Substitutions in a nanobody against a HicA family toxin

The target was a type II toxin-antitoxin system HicA family toxin from Alphaproteobacteria: MADYRRDLIKILKASGCEFVRQANGSHELWQSPISGKRFVVQHDLRSRKSANNILKQAGIDEAF

The starting nanobody, numbered sequentially rather than by an antibody scheme, was: QVQLVESGGGLVQAGGSLRLSCAVSGRTDSVAFLGWFRQAPGKEREFVAGIRVIDDKTYVADSAKGRFTISRDNAKNSVYLQMDSLKPEDTALYYCAAYAASDDDYYSGYYSIAYWGQGTQVTVSS

Here is the predicted structure of the unmutated complex.
Amino acid sequence: MADYRRDLIKILKASGCEFVRQANGSHELWQSPISGKRFVVQHDLRSRKSANNILKQAGIDEAF
Amino acid sequence: QVQLVESGGGLVQAGGSLRLSCAVSGRTDSVAFLGWFRQAPGKEREFVAGIRVIDDKTYVADSAKGRFTISRDNAKNSVYLQMDSLKPEDTALYYCAAYAASDDDYYSGYYSIAYWGQGTQVTVSS
Repeated sequence: MADYRRDLIKILKASGCEFVRQANGSHELWQSPISGKRFVVQHDLRSRKSANNILKQAGIDEAF
Repeated sequence: QVQLVESGGGLVQAGGSLRLSCAVSGRTDSVAFLGWFRQAPGKEREFVAGIRVIDDKTYVADSAKGRFTISRDNAKNSVYLQMDSLKPEDTALYYCAAYAASDDDYYSGYYSIAYWGQGTQVTVSS
């Protein structure tokens, strides 16, 4: 039911995060200018905890 | 399609202040995030501060917290970095960057396109 992917990507793009490349299993590699880190965005993102972990890796201080 | 011109760099003694300016032109309506980065000789470019256009939320790198403030003037399409309590370690070439958001759906057109200025030198003497 919950699908965090679309809303997460909107936040990432608004915060300057960039898609780097496709990774295994249709997962995507992204990078944040804020944290300087690269992180994986899962194709099927149904967990709030997983979505919030991505925001934390990006250095974005907000949560679902 | 976004152009950035930095100004305000210079030589300053430790403990002093400088204010950097960045004039943003072109397709400014597509810009989602504006930032300042710096690069010292022999080091990687690093994030200094950024501002999110939709809500003006700011982010400041730990090395600059309490000393540097990012702001913008939407009417002038300008971004500022107020630098106080400067240290020799702040010596670097400072770049303004604009991240333009795509209007694509969440999978296609996977980019925020980063545009960069040519940089302005800040040198802090002890």

All structures and binding outcomes here were computed, not measured.

The first design was F33W+K57S. The nanobody's F33, in CDR1, lay against target S15, G16 and I34, and its K57, in CDR2, formed a salt bridge with target D61. The pair was predicted to bind far more weakly than the starting sequence, which remained the incumbent, or best design so far. No reliable binding geometry emerged, and either the larger ring or the lost charge could have been responsible.

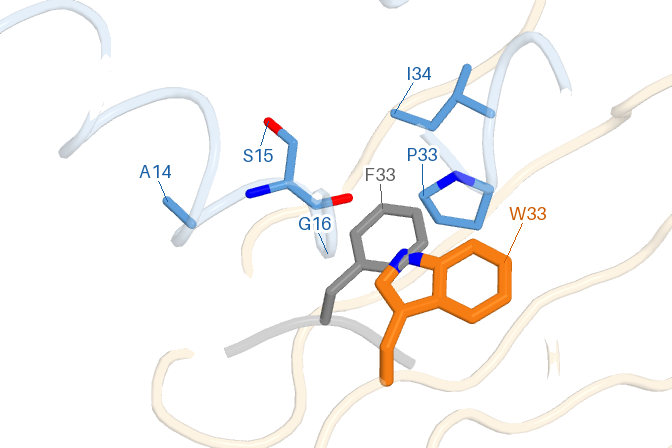
F33W beside target S15, G16 and I34, with the old side chain gray, the new one orange and target residues blue. The close-ups each come from a single predicted structure, whose polar contacts are dashed; the text follows the consensus of the predictions, so the two can differ.

Next came F33I+Y110R, changing the same phenylalanine and a CDR3 tyrosine that contacted target F19 and hydrogen-bonded to target E28. The calculation strongly disfavored it and could not place the nanobody with confidence. Isoleucine is hydrophobic but lacks a flat face, which may have mattered, although the arginine's effect could not be separated out.

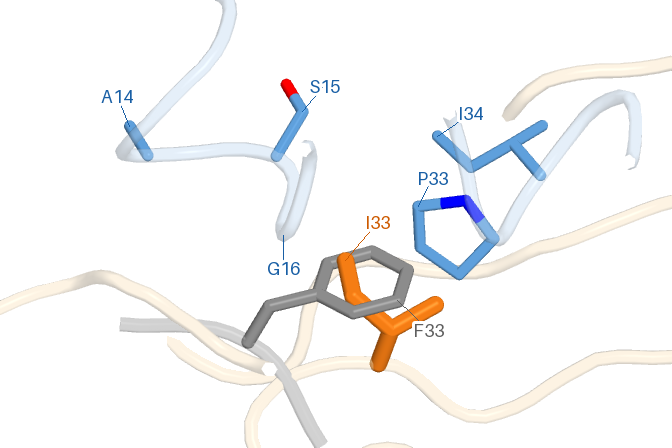
F33I with target S15, G16 and I34.

F33S+Y110S put serine in place of both rings, the one by target I34 and the one by target F19. This was a much poorer predicted binder, with no dependable pose. Two small polar side chains probably left too little surface to bury.

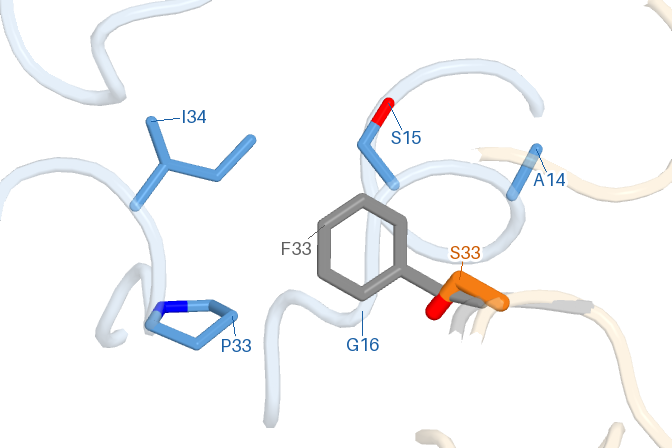
F33S laid onto the incumbent's pose, near target S15, G16 and I34.

Y99L+S102D changed two CDR3 residues: Y99 rested on target G16, E18 and P33, while S102 only grazed target K13. The substitutions were expected to hurt badly, and the arrangement of the complex became uncertain. Leucine may not cover the glycine and proline as a ring can, though the aspartate could also have contributed.

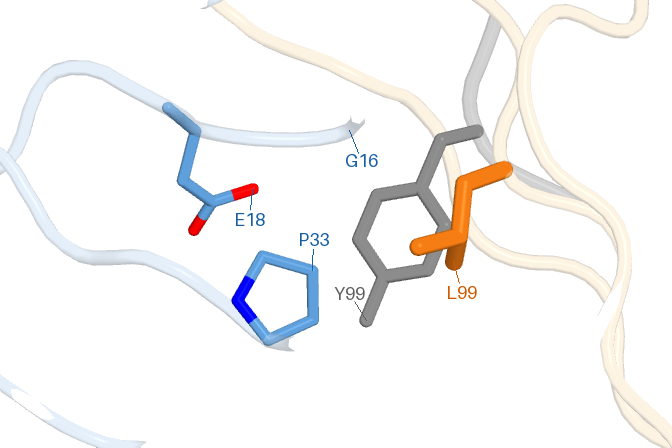
Y99L among target G16, E18 and P33.

Y99L+S108D paired that leucine with a change at CDR3 residue S108, which had no consistent target contact. Predicted binding diminished sharply, again without a trustworthy pose. The shared Y99L was the likeliest cause, but it was never tested alone.

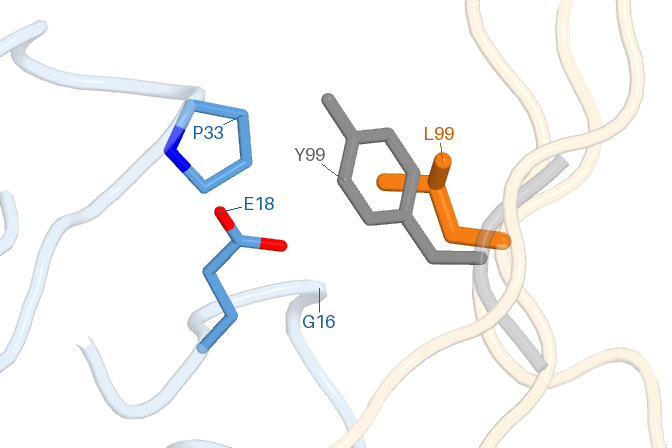
Target G16, E18 and P33 around the Y99L substitution.

A114N replaced a CDR3 alanine that just brushed target E18. Predicted binding was essentially unchanged, and the incumbent stayed. The asparagine did hydrogen-bond to E18, but such a bond may do little more than replace those both groups would make with water.

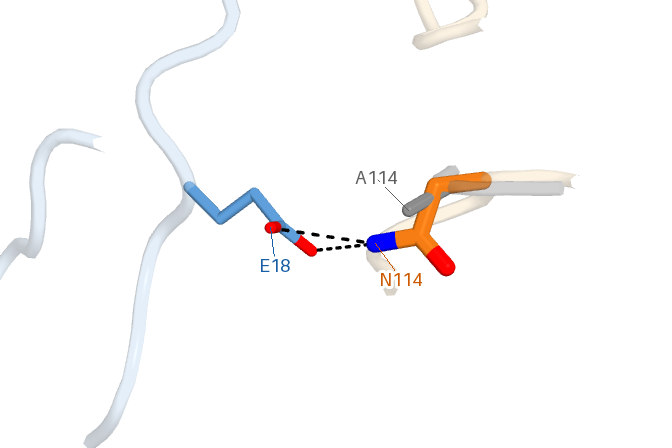
A114N next to target E18.

F33I was then tried alone, at the contact with target S15, G16 and I34. It was predicted to bind much more weakly, and no clear docking remained. Since this substitution was enough by itself, the site seemed to need more than hydrophobicity. Glycine leaves the backbone exposed, and a flat ring can lie on it more closely than a branched side chain can.

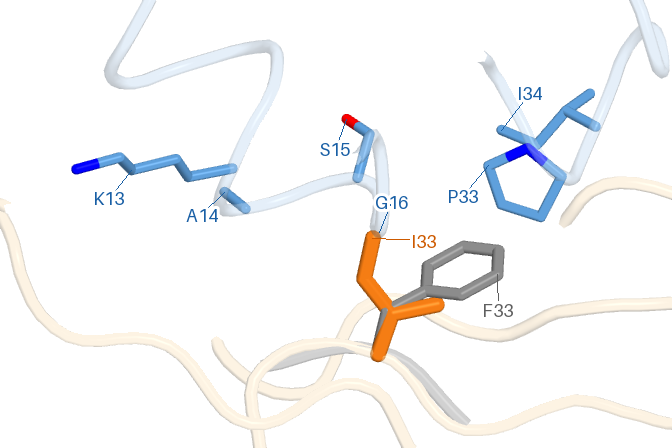
F33I overlaid on the incumbent's pose, with target S15, G16, P33 and I34.

F33E+S102Y put an acid at that same contact and a tyrosine where the nanobody's serine had skimmed target K13. The design was heavily disfavored by the calculation and had no well-defined pose. Burying a carboxylate against an uncharged patch would be costly, although the tyrosine's share was unknown.

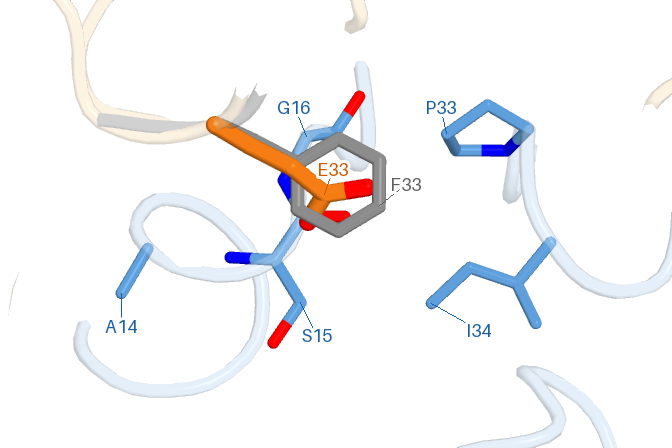
F33E placed on the incumbent's pose, facing target S15, G16 and I34.

F33W by itself enlarged the ring lying on target S15, G16 and I34. The result was a far poorer predicted binder that could not be reliably positioned. Aromatic character was apparently insufficient, perhaps because the indole was too large for the space. The first design's drop could therefore be explained without K57S.

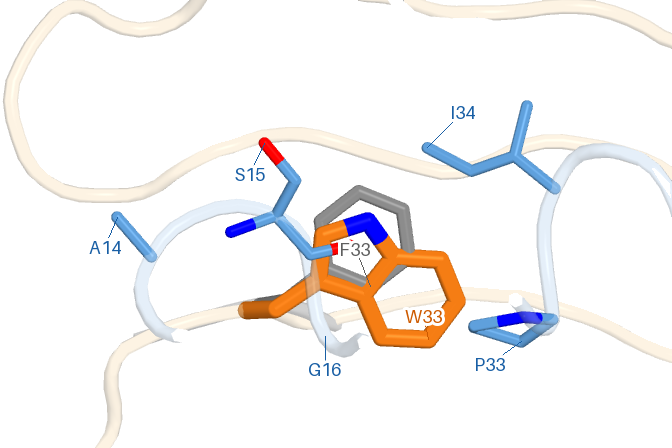
F33W against target A14, S15, G16, P33 and I34.

Y106L altered a CDR3 tyrosine in glancing contact with target R6, I9 and K13. It was expected neither to help nor to hurt, and was not kept. The leucine made no lasting contact. Elsewhere, nanobody F33 gained a contact with target P33 as framework residue F37 lost one, and nanobody Y110 reached target W30. Position 106 appeared peripheral.

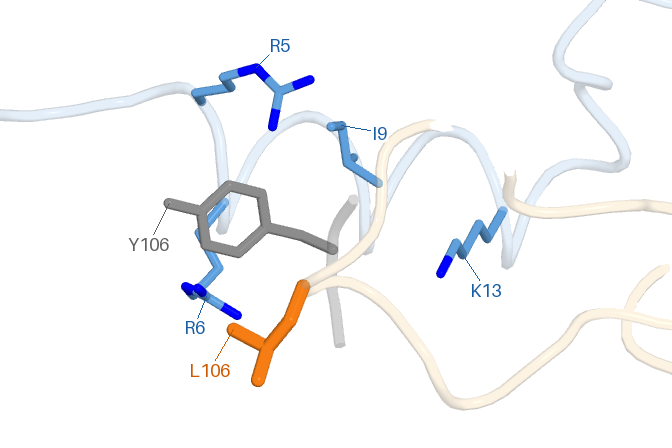
Y106L with target R5, R6, I9 and K13.

Y110W+S112F enlarged two CDR3 residues, the tyrosine on target F19 and E28 and a serine that hydrogen-bonded to the backbone of target C17. Together they were predicted to diminish binding greatly. No credible pose was available to show why, though two bulky rings so close together may have crowded the loop.

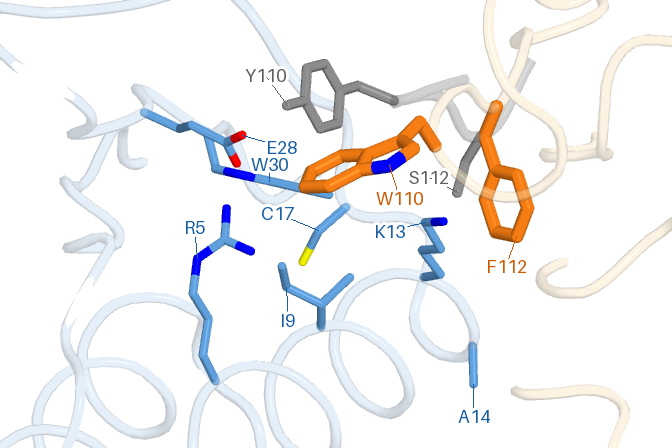
Y110W+S112F near target K13, C17, E28 and W30.

F33D+S112I replaced the ring over target G16 and the hydroxyl bonded to target C17. The calculation disfavored this by a wide margin and left the binding geometry unresolved. A short, charged aspartate was probably a poor substitute for phenylalanine, so little could be concluded about the isoleucine.

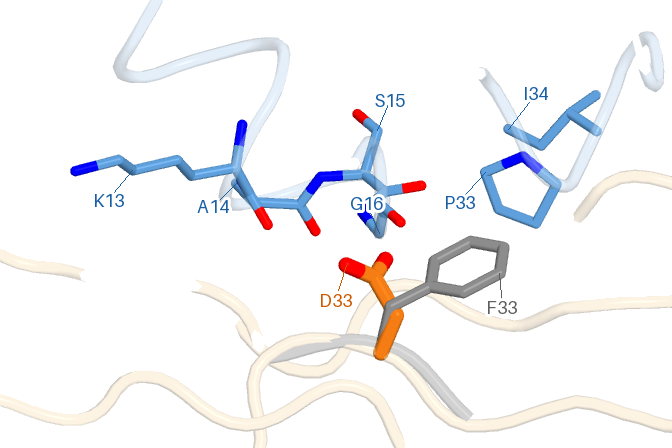
F33D superimposed on the incumbent's pose, by target S15, G16 and I34.

A32N+Y110K changed a CDR1 alanine touching target A14 and the tyrosine touching target F19 and E28. This design was predicted to bind more tightly and became the incumbent. N32 kept the A14 contact, while K110 formed a salt bridge with target E28, despite lying near the like charge of target R5. The charge pair plausibly outweighed that repulsion and the lost ring, but neither substitution was tested separately.

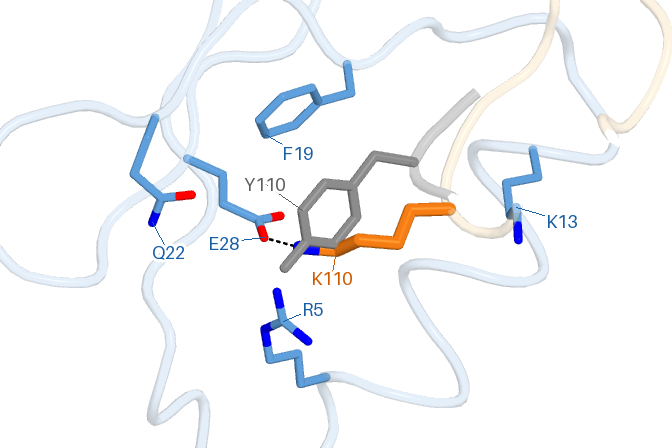
Y110K with target R5, F19 and E28.

On that background, K110D+A114P reversed the charge paired with target E28 and put proline in place of the alanine at the edge of target E18. It was expected to hurt severely, and no convincing complex formed in the calculation. Aspartate could have repelled E28, proline could have distorted CDR3, or both.

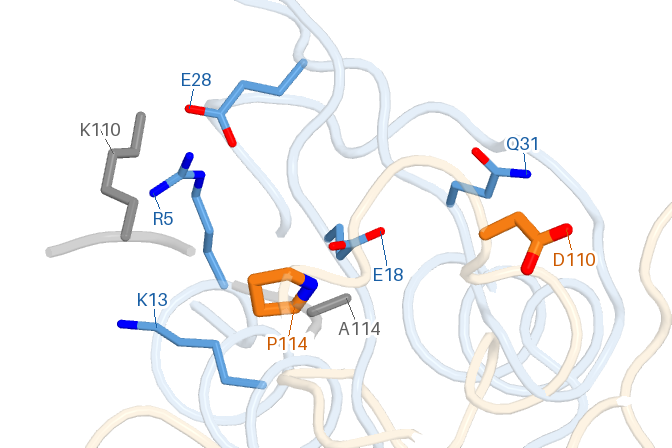
K110D+A114P laid onto the incumbent's pose, with target R5, E18 and E28.

S112L+A114N replaced the serine bonded to the target's C17 backbone and the alanine that lightly touched target E18. The calculation favored it, and both substitutions were carried forward. L112 settled against target K13 and G16, N114 contacted and hydrogen-bonded to E18, and nanobody N32 gained a hydrogen bond to the K13 backbone. Because A114N had been neutral earlier, leucine's nonpolar contact was the likelier source of the gain, although the background differed and the two may have cooperated.

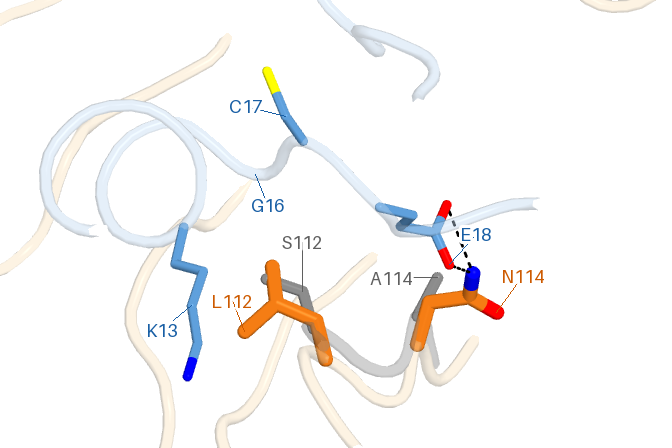
S112L+A114N alongside target K13, G16, C17 and E18.

A101D introduced an acid at a CDR3 position with no persistent target contact. It was predicted to boost binding, giving a new incumbent. D101 formed a salt bridge with target K13, while hydrogen bonds from nanobody N32 to the K13 backbone and from nanobody R52 to target S15 disappeared. Pairing the lysine's charge was apparently worth more than those losses.

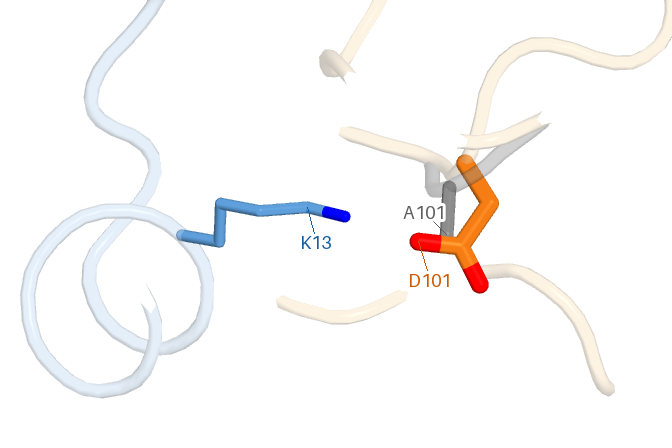
A101D and target K13.

Y59V+L112F followed. In CDR2, Y59 lay across target I34, I60 and D61 and hydrogen-bonded to the D61 backbone, while L112 sat on target K13 and G16. This was a much poorer predicted binder than the incumbent. V59 reached only I34, whereas F112 kept the leucine's contacts and added target C17. Nanobody K57 gained a hydrogen bond to the D61 backbone and a salt bridge with target E62, and nanobody K110 switched its backbone hydrogen bond from target K13 to F19. Nanobody F33 and Y99 lost contact with target P33 and E18, respectively. The new interactions seemingly could not offset the lost ones, though either substitution might have driven the rearrangement.

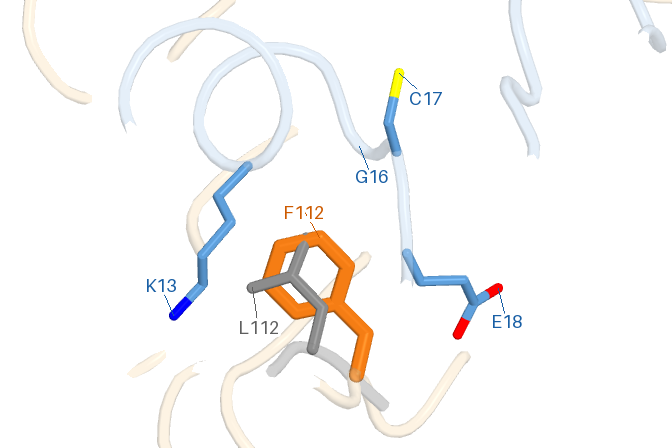
L112F with target K13, G16, C17 and E18.

Y99S+G109L removed the ring on target G16, E18 and P33 and added a side chain to a CDR3 glycine whose backbone hydrogen-bonded to target K13. The design was predicted to bind far more weakly, with its placement uncertain. This again suggested a need for Y99, but leucine might also have prevented a loop shape that glycine allowed.

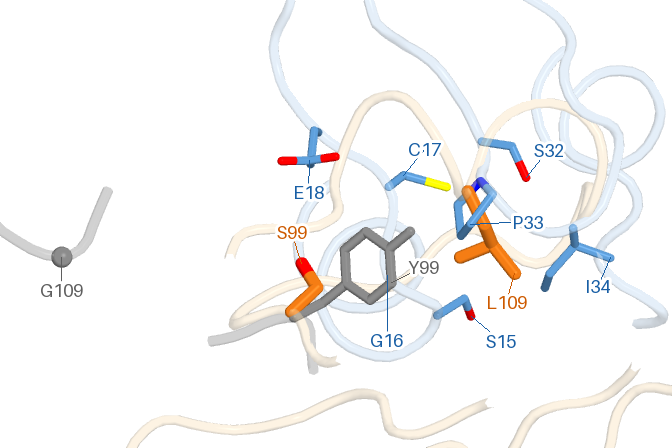
Y99S+G109L overlaid on the incumbent's pose, near target G16, E18 and P33.

F33I+Y111R changed the phenylalanine, now on target S15, G16, P33 and I34, and a CDR3 tyrosine that leaned on target F19 and W30 and hydrogen-bonded to target E28. It was strongly disfavored by the calculation, which gave no reliable pose. F33I alone had caused a large drop before, so the arginine's effect remained unknown.

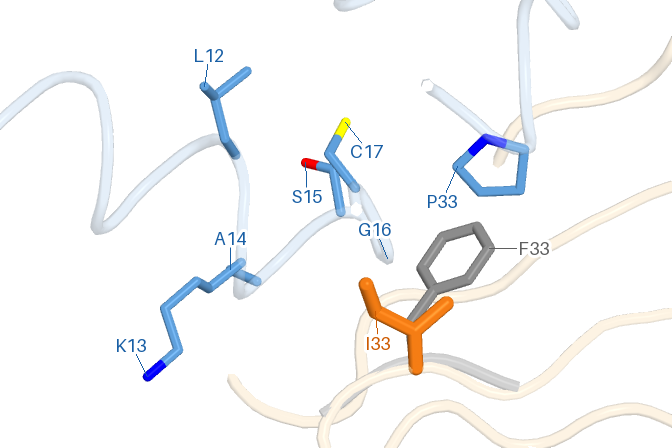
F33I placed on the incumbent's pose, with target S15, G16 and P33.

The best design overall was A32N+A101D+Y110K+S112L+A114N, a far better predicted binder than the start, with a confidently modelled interface: QVQLVESGGGLVQAGGSLRLSCAVSGRTDSVNFLGWFRQAPGKEREFVAGIRVIDDKTYVADSAKGRFTISRDNAKNSVYLQMDSLKPEDTALYYCAAYADSDDDYYSGKYLINYWGQGTQVTVSS

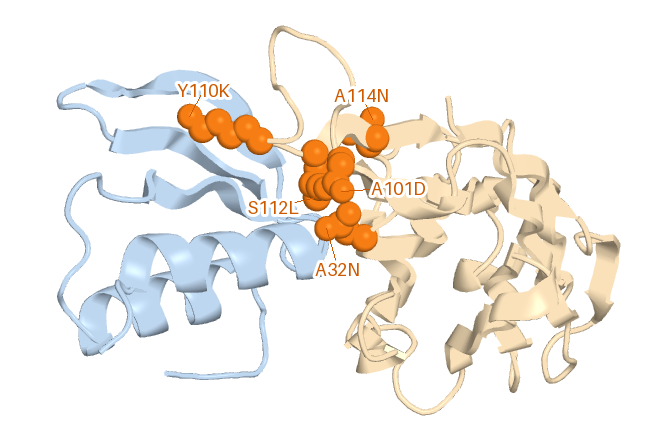
The whole final complex, with the target pale blue, the nanobody pale orange and side chains that differ from the start as orange spheres.

Against this target, the predictions favored aromatic cover over the patch formed by its S15, G16, P33 and I34. The clearest preference was for phenylalanine at nanobody position 33, where isoleucine and tryptophan were each expected to hurt badly on their own. Nanobody Y99 and Y59 also looked worth keeping, on the weaker evidence of paired substitutions. Framework residues F37 and F47 completed that cover and CDR2 residue R52 paired with target E62, though none of these was varied.

Around that core, the predictions favored a CDR3 that engaged target K13 in several ways: aspartate at 101 for its charge, leucine at 112 for nonpolar contact, and backbone hydrogen bonds from G109 and K110. Lysine at 110 was favored together with N32, but its salt bridge was absent from the final model, where nanobody Y111 bonded to target E28 and covered target F19 and W30. Asparagine at 114 suited target E18 without a predicted benefit by itself. The calculations argued against replacing nanobody F33 and, less certainly, against shrinking Y59 or Y99, placing large rings at both 110 and 112, or combining an acid at 110 with proline at 114.